The starting design is a 113-residue nanobody directed at valine--tRNA ligase from Clavibacter michiganensis, of which the sequence here may be a single domain.

Target: LVDPRLLALAGRALVGIRRAKTDAKASQKTPVAEAVVSASPEDIRSLELVARDLRAVGRITDLTFTEGDGPAVTRITLAPAEQPEENRA

Starting design: QVQLVESGGGLVQPGRSLRLSCAASGYTIRYRKMAWYRQAPGKQRELVASISSSGRTDYADSVKGRFTISRDNGKNTVYLQMNSLKPEDTAVYYCNVIYEEYWGQGTQVTVSS

Modelled complex:
Amino acid sequence: LVDPRLLALAGRALVGIRRAKTDAKASQKTPVAEAVVSASPEDIRSLELVARDLRAVGRITDLTFTEGDGPAVTRITLAPAEQPEENRA
Amino acid sequence: QVQLVESGGGLVQPGRSLRLSCAASGYTIRYRKMAWYRQAPGKQRELVASISSSGRTDYADSVKGRFTISRDNGKNTVYLQMNSLKPEDTAVYYCNVIYEEYWGQGTQVTVSS
């Protein structure tokens, strides 16, 4: 049985990820190499239960939790921009 | 209660190997970036190696090719394999959760003839 607070908490974390991409002027489809999400110890335990879903939806390779105010994205590293390479037959 | 307990240090001759372990309790490392630091007497503490939640590693130049960090999330433990040890590796080695204030008490590594 899923804790209703878990659903709200997961939603806030996801919104934070999306907002961080927008603030970086990146599309929502941009892969994320690392996202650091701060939250209280209690909230982190809850967020860990859905970490795989958060990684999938946010396109995140390394999701890292830290103790602090939140849930909030405190660091984000986007995947390197695709290198421009002209296709030469 | 969060605890990080390092073990595996000791006195060894140059060229030998040691494997350090860091066992965490009261805290799950699976979604944490973990690191080993070291501090020699009179020196600043320095990062030795880090490992991300997905297993991506990074090393200080002074230990590349000789040290290997690894993690076993099922055992809630991080390791540091130290090969080809040199006297300049002598230090107290600390396990740390990056971005957190959680530190262990450290384990002494002494490399001496």

Numbering runs sequentially along each chain, without an antibody scheme. Every structure and every verdict on binding is a computed prediction, not a measurement.

The binder sits against the target's strands and a neighboring helix. In CDR1, Y31 rests on target E48, A51 and F65, while R32 forms a salt bridge with E48. In CDR2, S52, S54 and R56 surround target D62. In CDR3, Y99 lies across the strands, and E100 and Y102 meet target E67. Each variant is compared with the working design, the best so far, which is initially this one.

Problem. I only have budget for variants predicted to improve binding. Does Y31F qualify?

Solution. It doesn't; predicted binding goes down. The swap removes only a hydroxyl from this CDR1 ring. Like tyrosine, phenylalanine rests on target E48, A51 and F65 and keeps the backbone-to-backbone hydrogen bond with F65, so the contacts don't explain the loss.

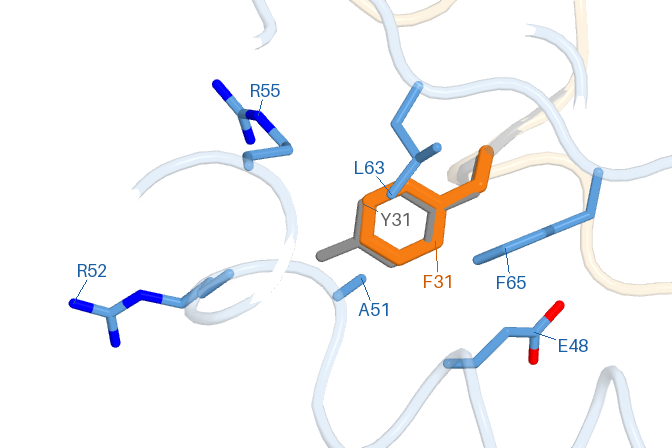
Y31F near target E48, A51 and F65, with the old side chain gray, the new one orange and target residues blue. The close-ups each come from a single predicted structure, whose polar contacts are dashed; the text counts only contacts that most of the models share.

Problem. Describe the change in predicted affinity resulting from S53R, S54G and Y99F together.

Solution. Predicted affinity falls sharply, and the binder has no reliable placement. Glycine lacks the hydroxyl S54 offers to target D62, and phenylalanine cannot make the side-chain hydrogen bond from Y99 to target E34. Arginine adds bulk where S53 only grazes target D62 and L63. Any of these could contribute.

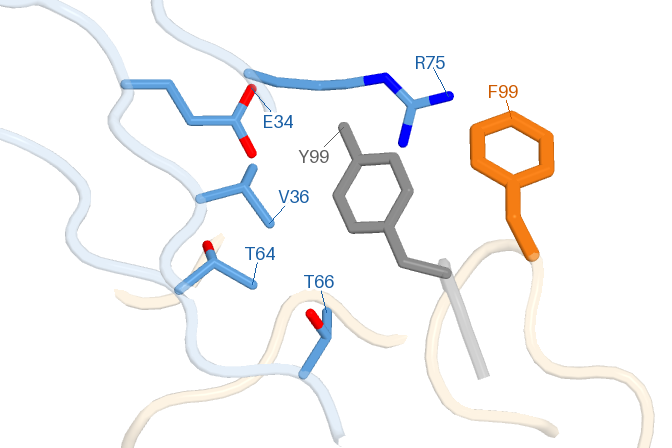
Y99F, overlaid on the earlier pose, with target E34, V36 and R75.

Problem. Is it true that S53R, S54D and Y102F would leave predicted binding unaffected?

Solution. No, it would drop steeply, leaving the pose uncertain. Aspartate at 54 would replace a hydrogen-bond donor with a negative charge beside target D62, which suggests repulsion. However, the variant also enlarges position 53 and removes the hydroxyl that Y102 presents to target E67, so blame cannot be assigned.

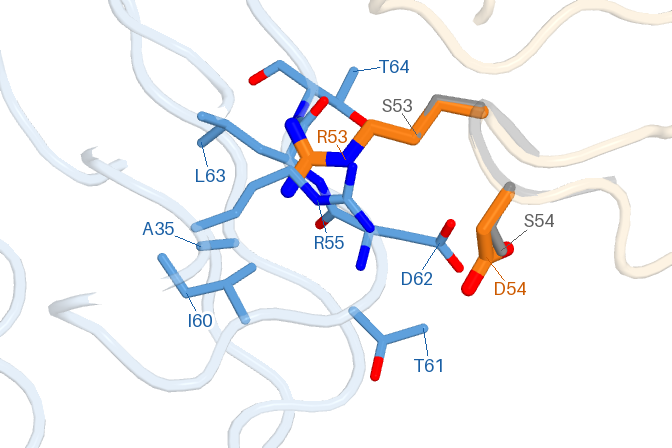
S53R and S54D, overlaid on the earlier pose, with target T61, D62 and L63.

Problem. Does the combination of T28N, M34L and E100P earn a place in my budget?

Solution. It doesn't; predicted binding goes far down, with no dependable pose. In CDR1, T28 just brushes target E48 and M34 makes no lasting contact. E100 lies against target T66 and E67 and hydrogen-bonds to the E67 backbone. Proline has no backbone NH and could distort CDR3, though its effect is not isolated.

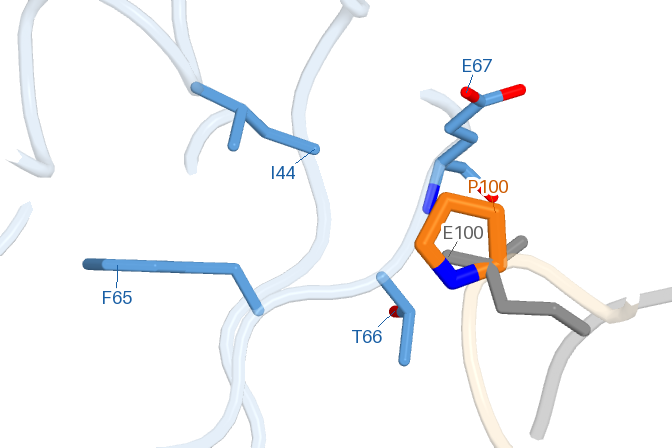
E100P, overlaid on the earlier pose, with target F65, T66 and E67.

Problem. How does predicted affinity respond to Y99R?

Solution. It falls sharply. Y99 covers target V36, T64, T66 and R75 while hydrogen-bonding to E34. Arginine could in principle pair with E34, but no convincing pose emerges. Losing the broad ring and bringing positive charge near target R75 are both plausible costs.

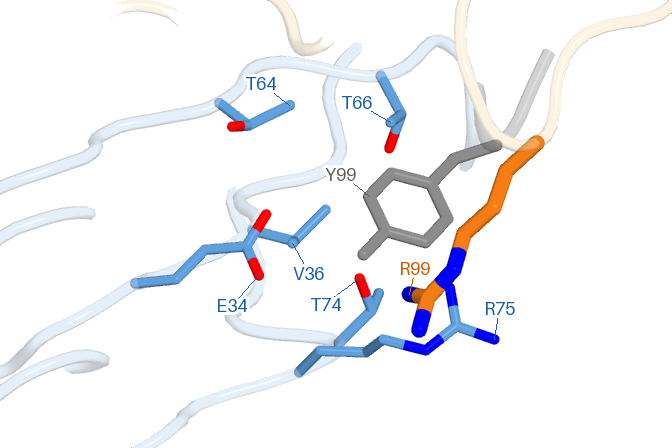
Y99R, overlaid on the earlier pose, with target E34, V36 and R75.

Problem. Would S52N leave predicted binding unaffected?

Solution. No, it would drop. Binder S52 sits against target D62 and hydrogen-bonds to it. Asparagine can also donate hydrogen bonds, yet the pose becomes uncertain, suggesting that the short reach of serine matters here.

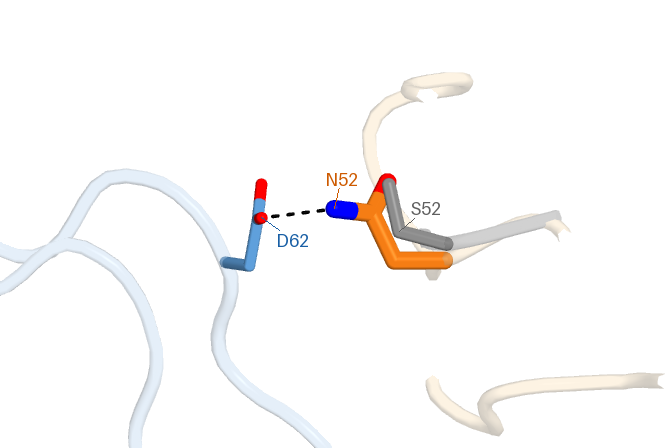
S52N beside target D62.

Problem. Under my budget rule, does R32H qualify?

Solution. It doesn't; predicted binding goes down, and the placement is unreliable. R32 pairs with E48 on the target helix and leans on F65. Histidine is shorter and mostly neutral, so it probably cannot sustain that salt bridge.

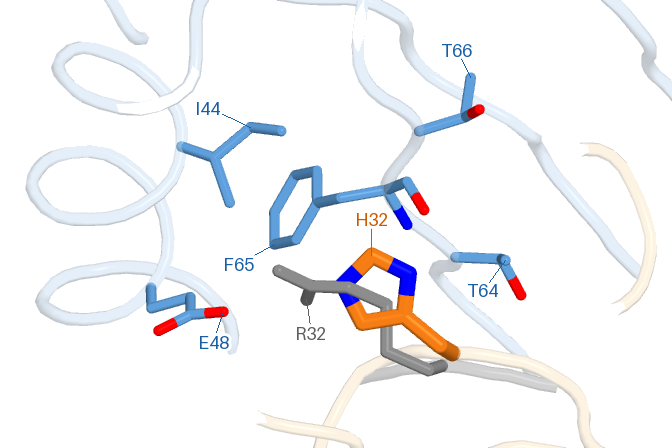
R32H with target I44, E48 and F65.

Problem. Describe the change in predicted affinity resulting from S53A.

Solution. Predicted affinity falls steeply, with no trustworthy pose. S53 only skims target D62 and L63, so its contacts don't account for so large a loss. Its hydroxyl may help organize CDR2 or make a bond that this model misses.

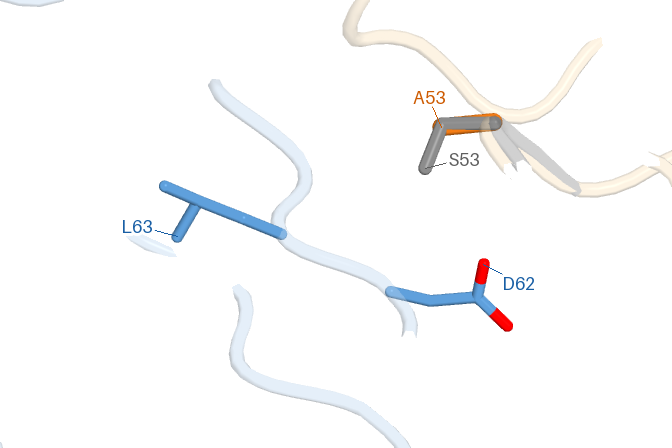
S53A, overlaid on the earlier pose, with target D62 and L63.

Problem. Is it true that K33N would leave predicted binding unaffected?

Solution. No, it would drop greatly, and the pose is in doubt. K33, in CDR1, has only glancing contact with target E34 and T64, too little to explain this. One possibility is that its positive charge attracts E34 without a steady salt bridge.

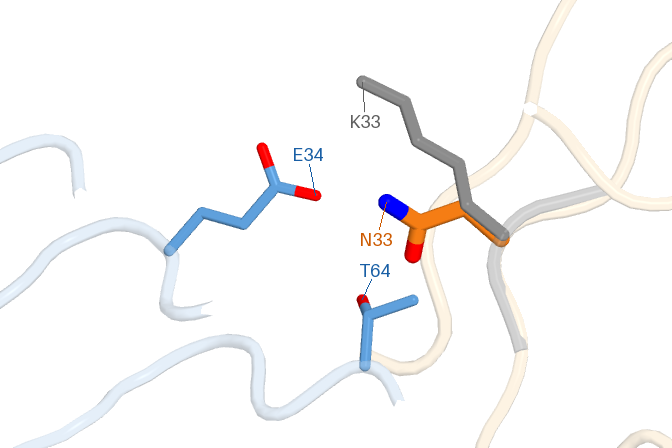
K33N, overlaid on the earlier pose, with target E34 and T64.

Problem. My budget still covers only predicted improvements. Does S53H qualify?

Solution. It doesn't; predicted binding goes far down, without a settled pose. Histidine puts a ring where a small hydroxyl sat beside target D62 and L63. Since the smaller alanine also fares badly, bulk cannot be the whole story; the position may need a compact hydroxyl side chain.

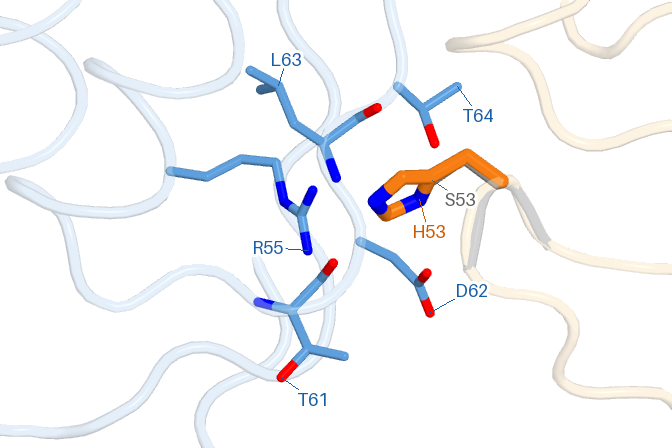
S53H, overlaid on the earlier pose, with target D62, L63 and T64.

Problem. What does Y99V do to predicted affinity?

Solution. It falls sharply, and the binder cannot be placed with confidence. Valine is too short to span target V36, T64, T66 and R75, and has no hydroxyl for E34. With the arginine result, this suggests that neither length nor hydrophobicity alone replaces tyrosine.

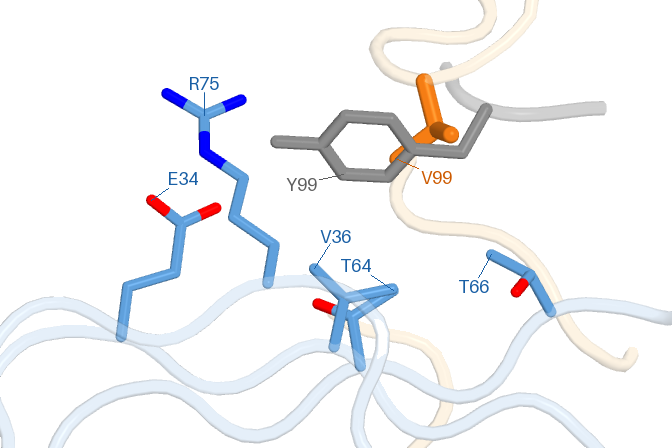
Y99V with target E34, V36, T64, T66 and R75.

Problem. Would T28N, R32S and E100G together leave predicted binding unaffected?

Solution. No, it would drop heavily, with no reliable pose. Serine cannot reproduce the salt bridge from R32 to target E48, and glycine leaves no side chain to rest on target T66. T28 has little contact to lose. The separate contributions are unknown.

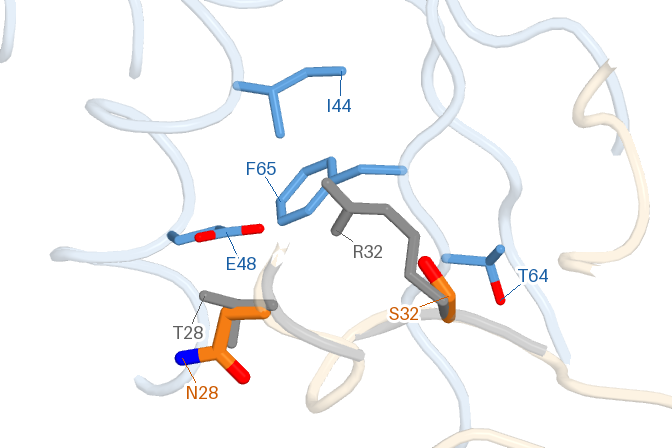
R32S and T28N, overlaid on the earlier pose, with target I44, E48 and F65.

Problem. Does Y102K qualify for my budget?

Solution. It qualifies; predicted binding goes up. Y102, in CDR3, lies against target E67 and hydrogen-bonds to it. Lysine makes a salt bridge with that glutamate instead, suggesting that an opposite charge serves better here than a neutral ring. Y102K enters the working design.

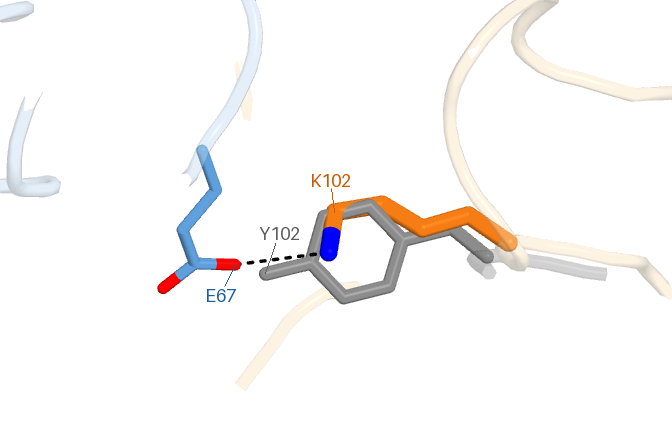
Y102K beside target E67.

Problem. Describe the change in predicted affinity resulting from R32F.

Solution. Predicted affinity falls steeply, and the pose becomes doubtful. In the working design, R32 pairs with target E48 and hydrogen-bonds to the F65 backbone. A phenyl ring can do neither. As with histidine and serine, the missing positive charge is a likely cost.

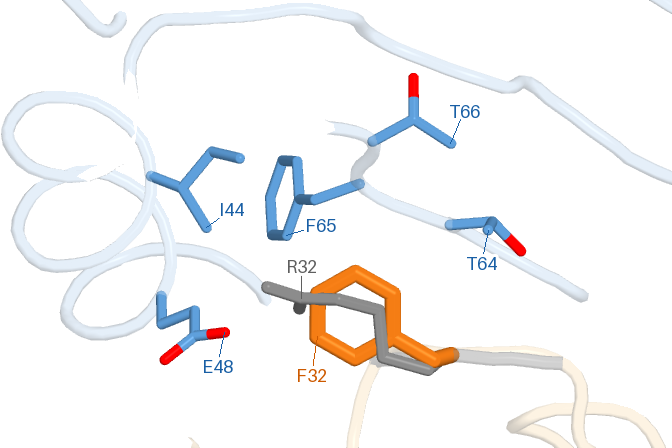
R32F, overlaid on the earlier pose, with target I44, E48 and F65.

Problem. Is it true that M34L, S53T and I98V would leave predicted binding unaffected?

Solution. No, it would rise. In the working design, S53 hydrogen-bonds to the backbone of target L63. Threonine keeps a hydroxyl, bonds to target D62 and adds a methyl group, now resting against target T64. Binder L34, like methionine, has no steady contact, while V98 grazes target T66, which isoleucine did not steadily reach. Threonine offers the most visible explanation, but no variant isolates it. All three swaps join the working design.

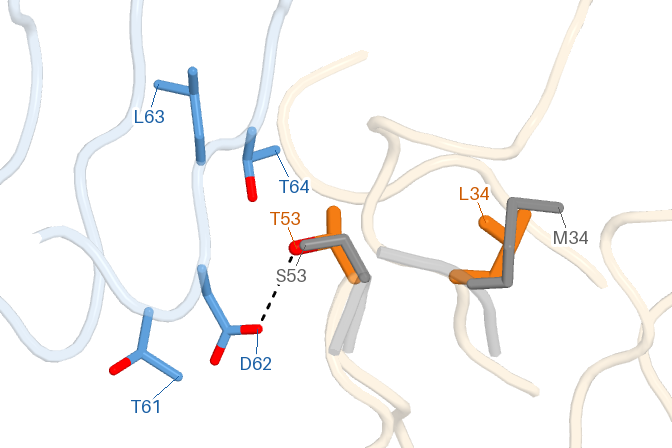
S53T and M34L, with target D62, L63 and T64.

Problem. With budget only for predicted gains, can I include E100T?

Solution. Yes; predicted binding goes up. E100 hydrogen-bonds to the backbone of target E67 but also places two negative charges close together. Threonine gives up the bond, removes that charge and still rests on target T66. Relief of repulsion plausibly outweighs the losses, which include the packing of binder Y99 against target T64 and T66. The earlier glycine and proline also removed the charge, but came with other swaps and may have disturbed the loop. The working design takes on E100T.

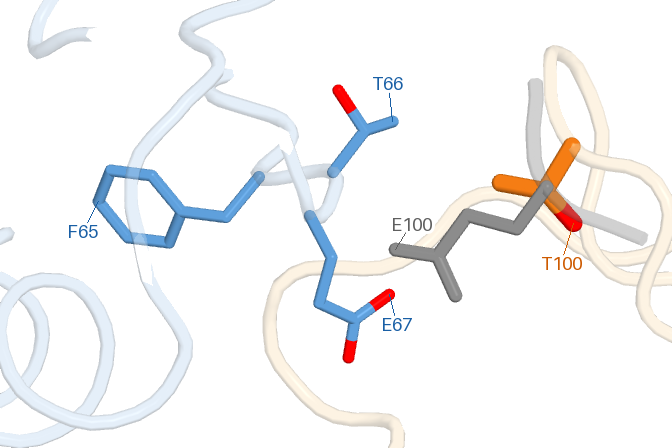
E100T with target F65, T66 and E67.

Problem. How does predicted affinity change with T28I, Y31D and S52V together?

Solution. It falls sharply, leaving no credible pose. Aspartate removes the ring that Y31 lays on target E48, A51 and F65, and brings negative charge near E48. Valine lacks the hydroxyl with which S52 bonds to target D62. T28 has no steady contact. The swaps cannot be judged separately, and none is kept.

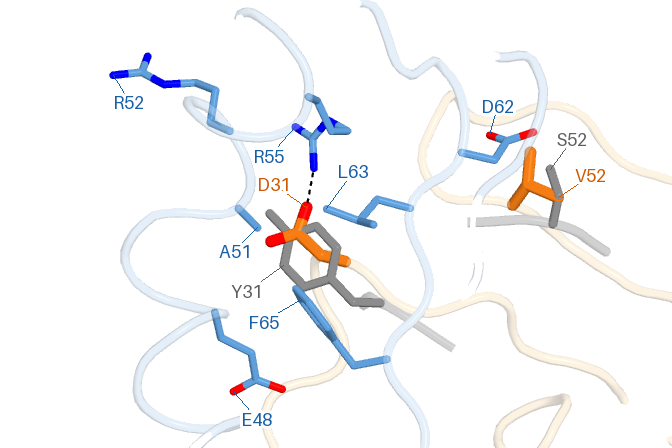
Y31D and S52V with target E48, A51, D62 and F65.

The best design overall carries M34L, S53T, I98V, E100T and Y102K. Its modelled interface is confident, and its predicted binding is far better than that of the start.

Final design: QVQLVESGGGLVQPGRSLRLSCAASGYTIRYRKLAWYRQAPGKQRELVASISTSGRTDYADSVKGRFTISRDNGKNTVYLQMNSLKPEDTAVYYCNVVYTEKWGQGTQVTVSS

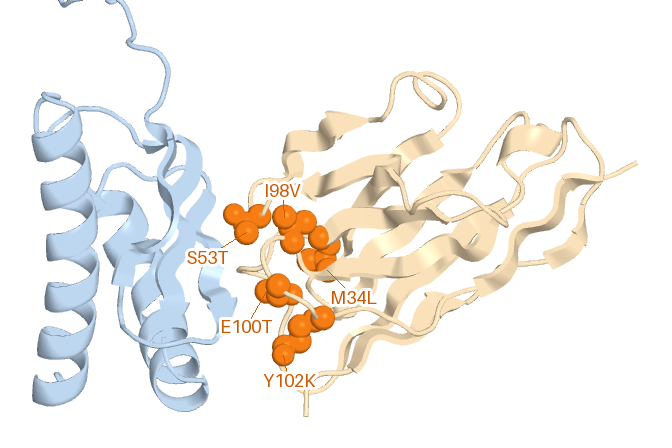
The final complex, with the target pale blue, the binder pale orange and side chains that differ from the start as orange spheres.

Against this target, the predictions favor small hydroxyl side chains and a positive charge around its D62, supplied by binder S52, T53, S54 and R56. On the helix side, they favor tyrosine at binder 31, covering target E48, A51 and F65, and arginine at 32, pairing with E48. On the strands, they favor tyrosine at 99, bonding to target E34 and resting on V36 and R75, and neutral threonine at 100 against target T66. Lysine is preferred at binder 33 and 102, although neither is a steady contact in the final model, including the earlier salt bridge from K102 to E67.

The predictions argue against replacing Y31, R32 or Y99, enlarging S52, or giving position 53 a bulky or hydroxyl-free side chain. Acidic residues facing the target's glutamates and aspartate also look unfavorable, most clearly near E67; beside D62 and E48, that evidence comes only from combined swaps.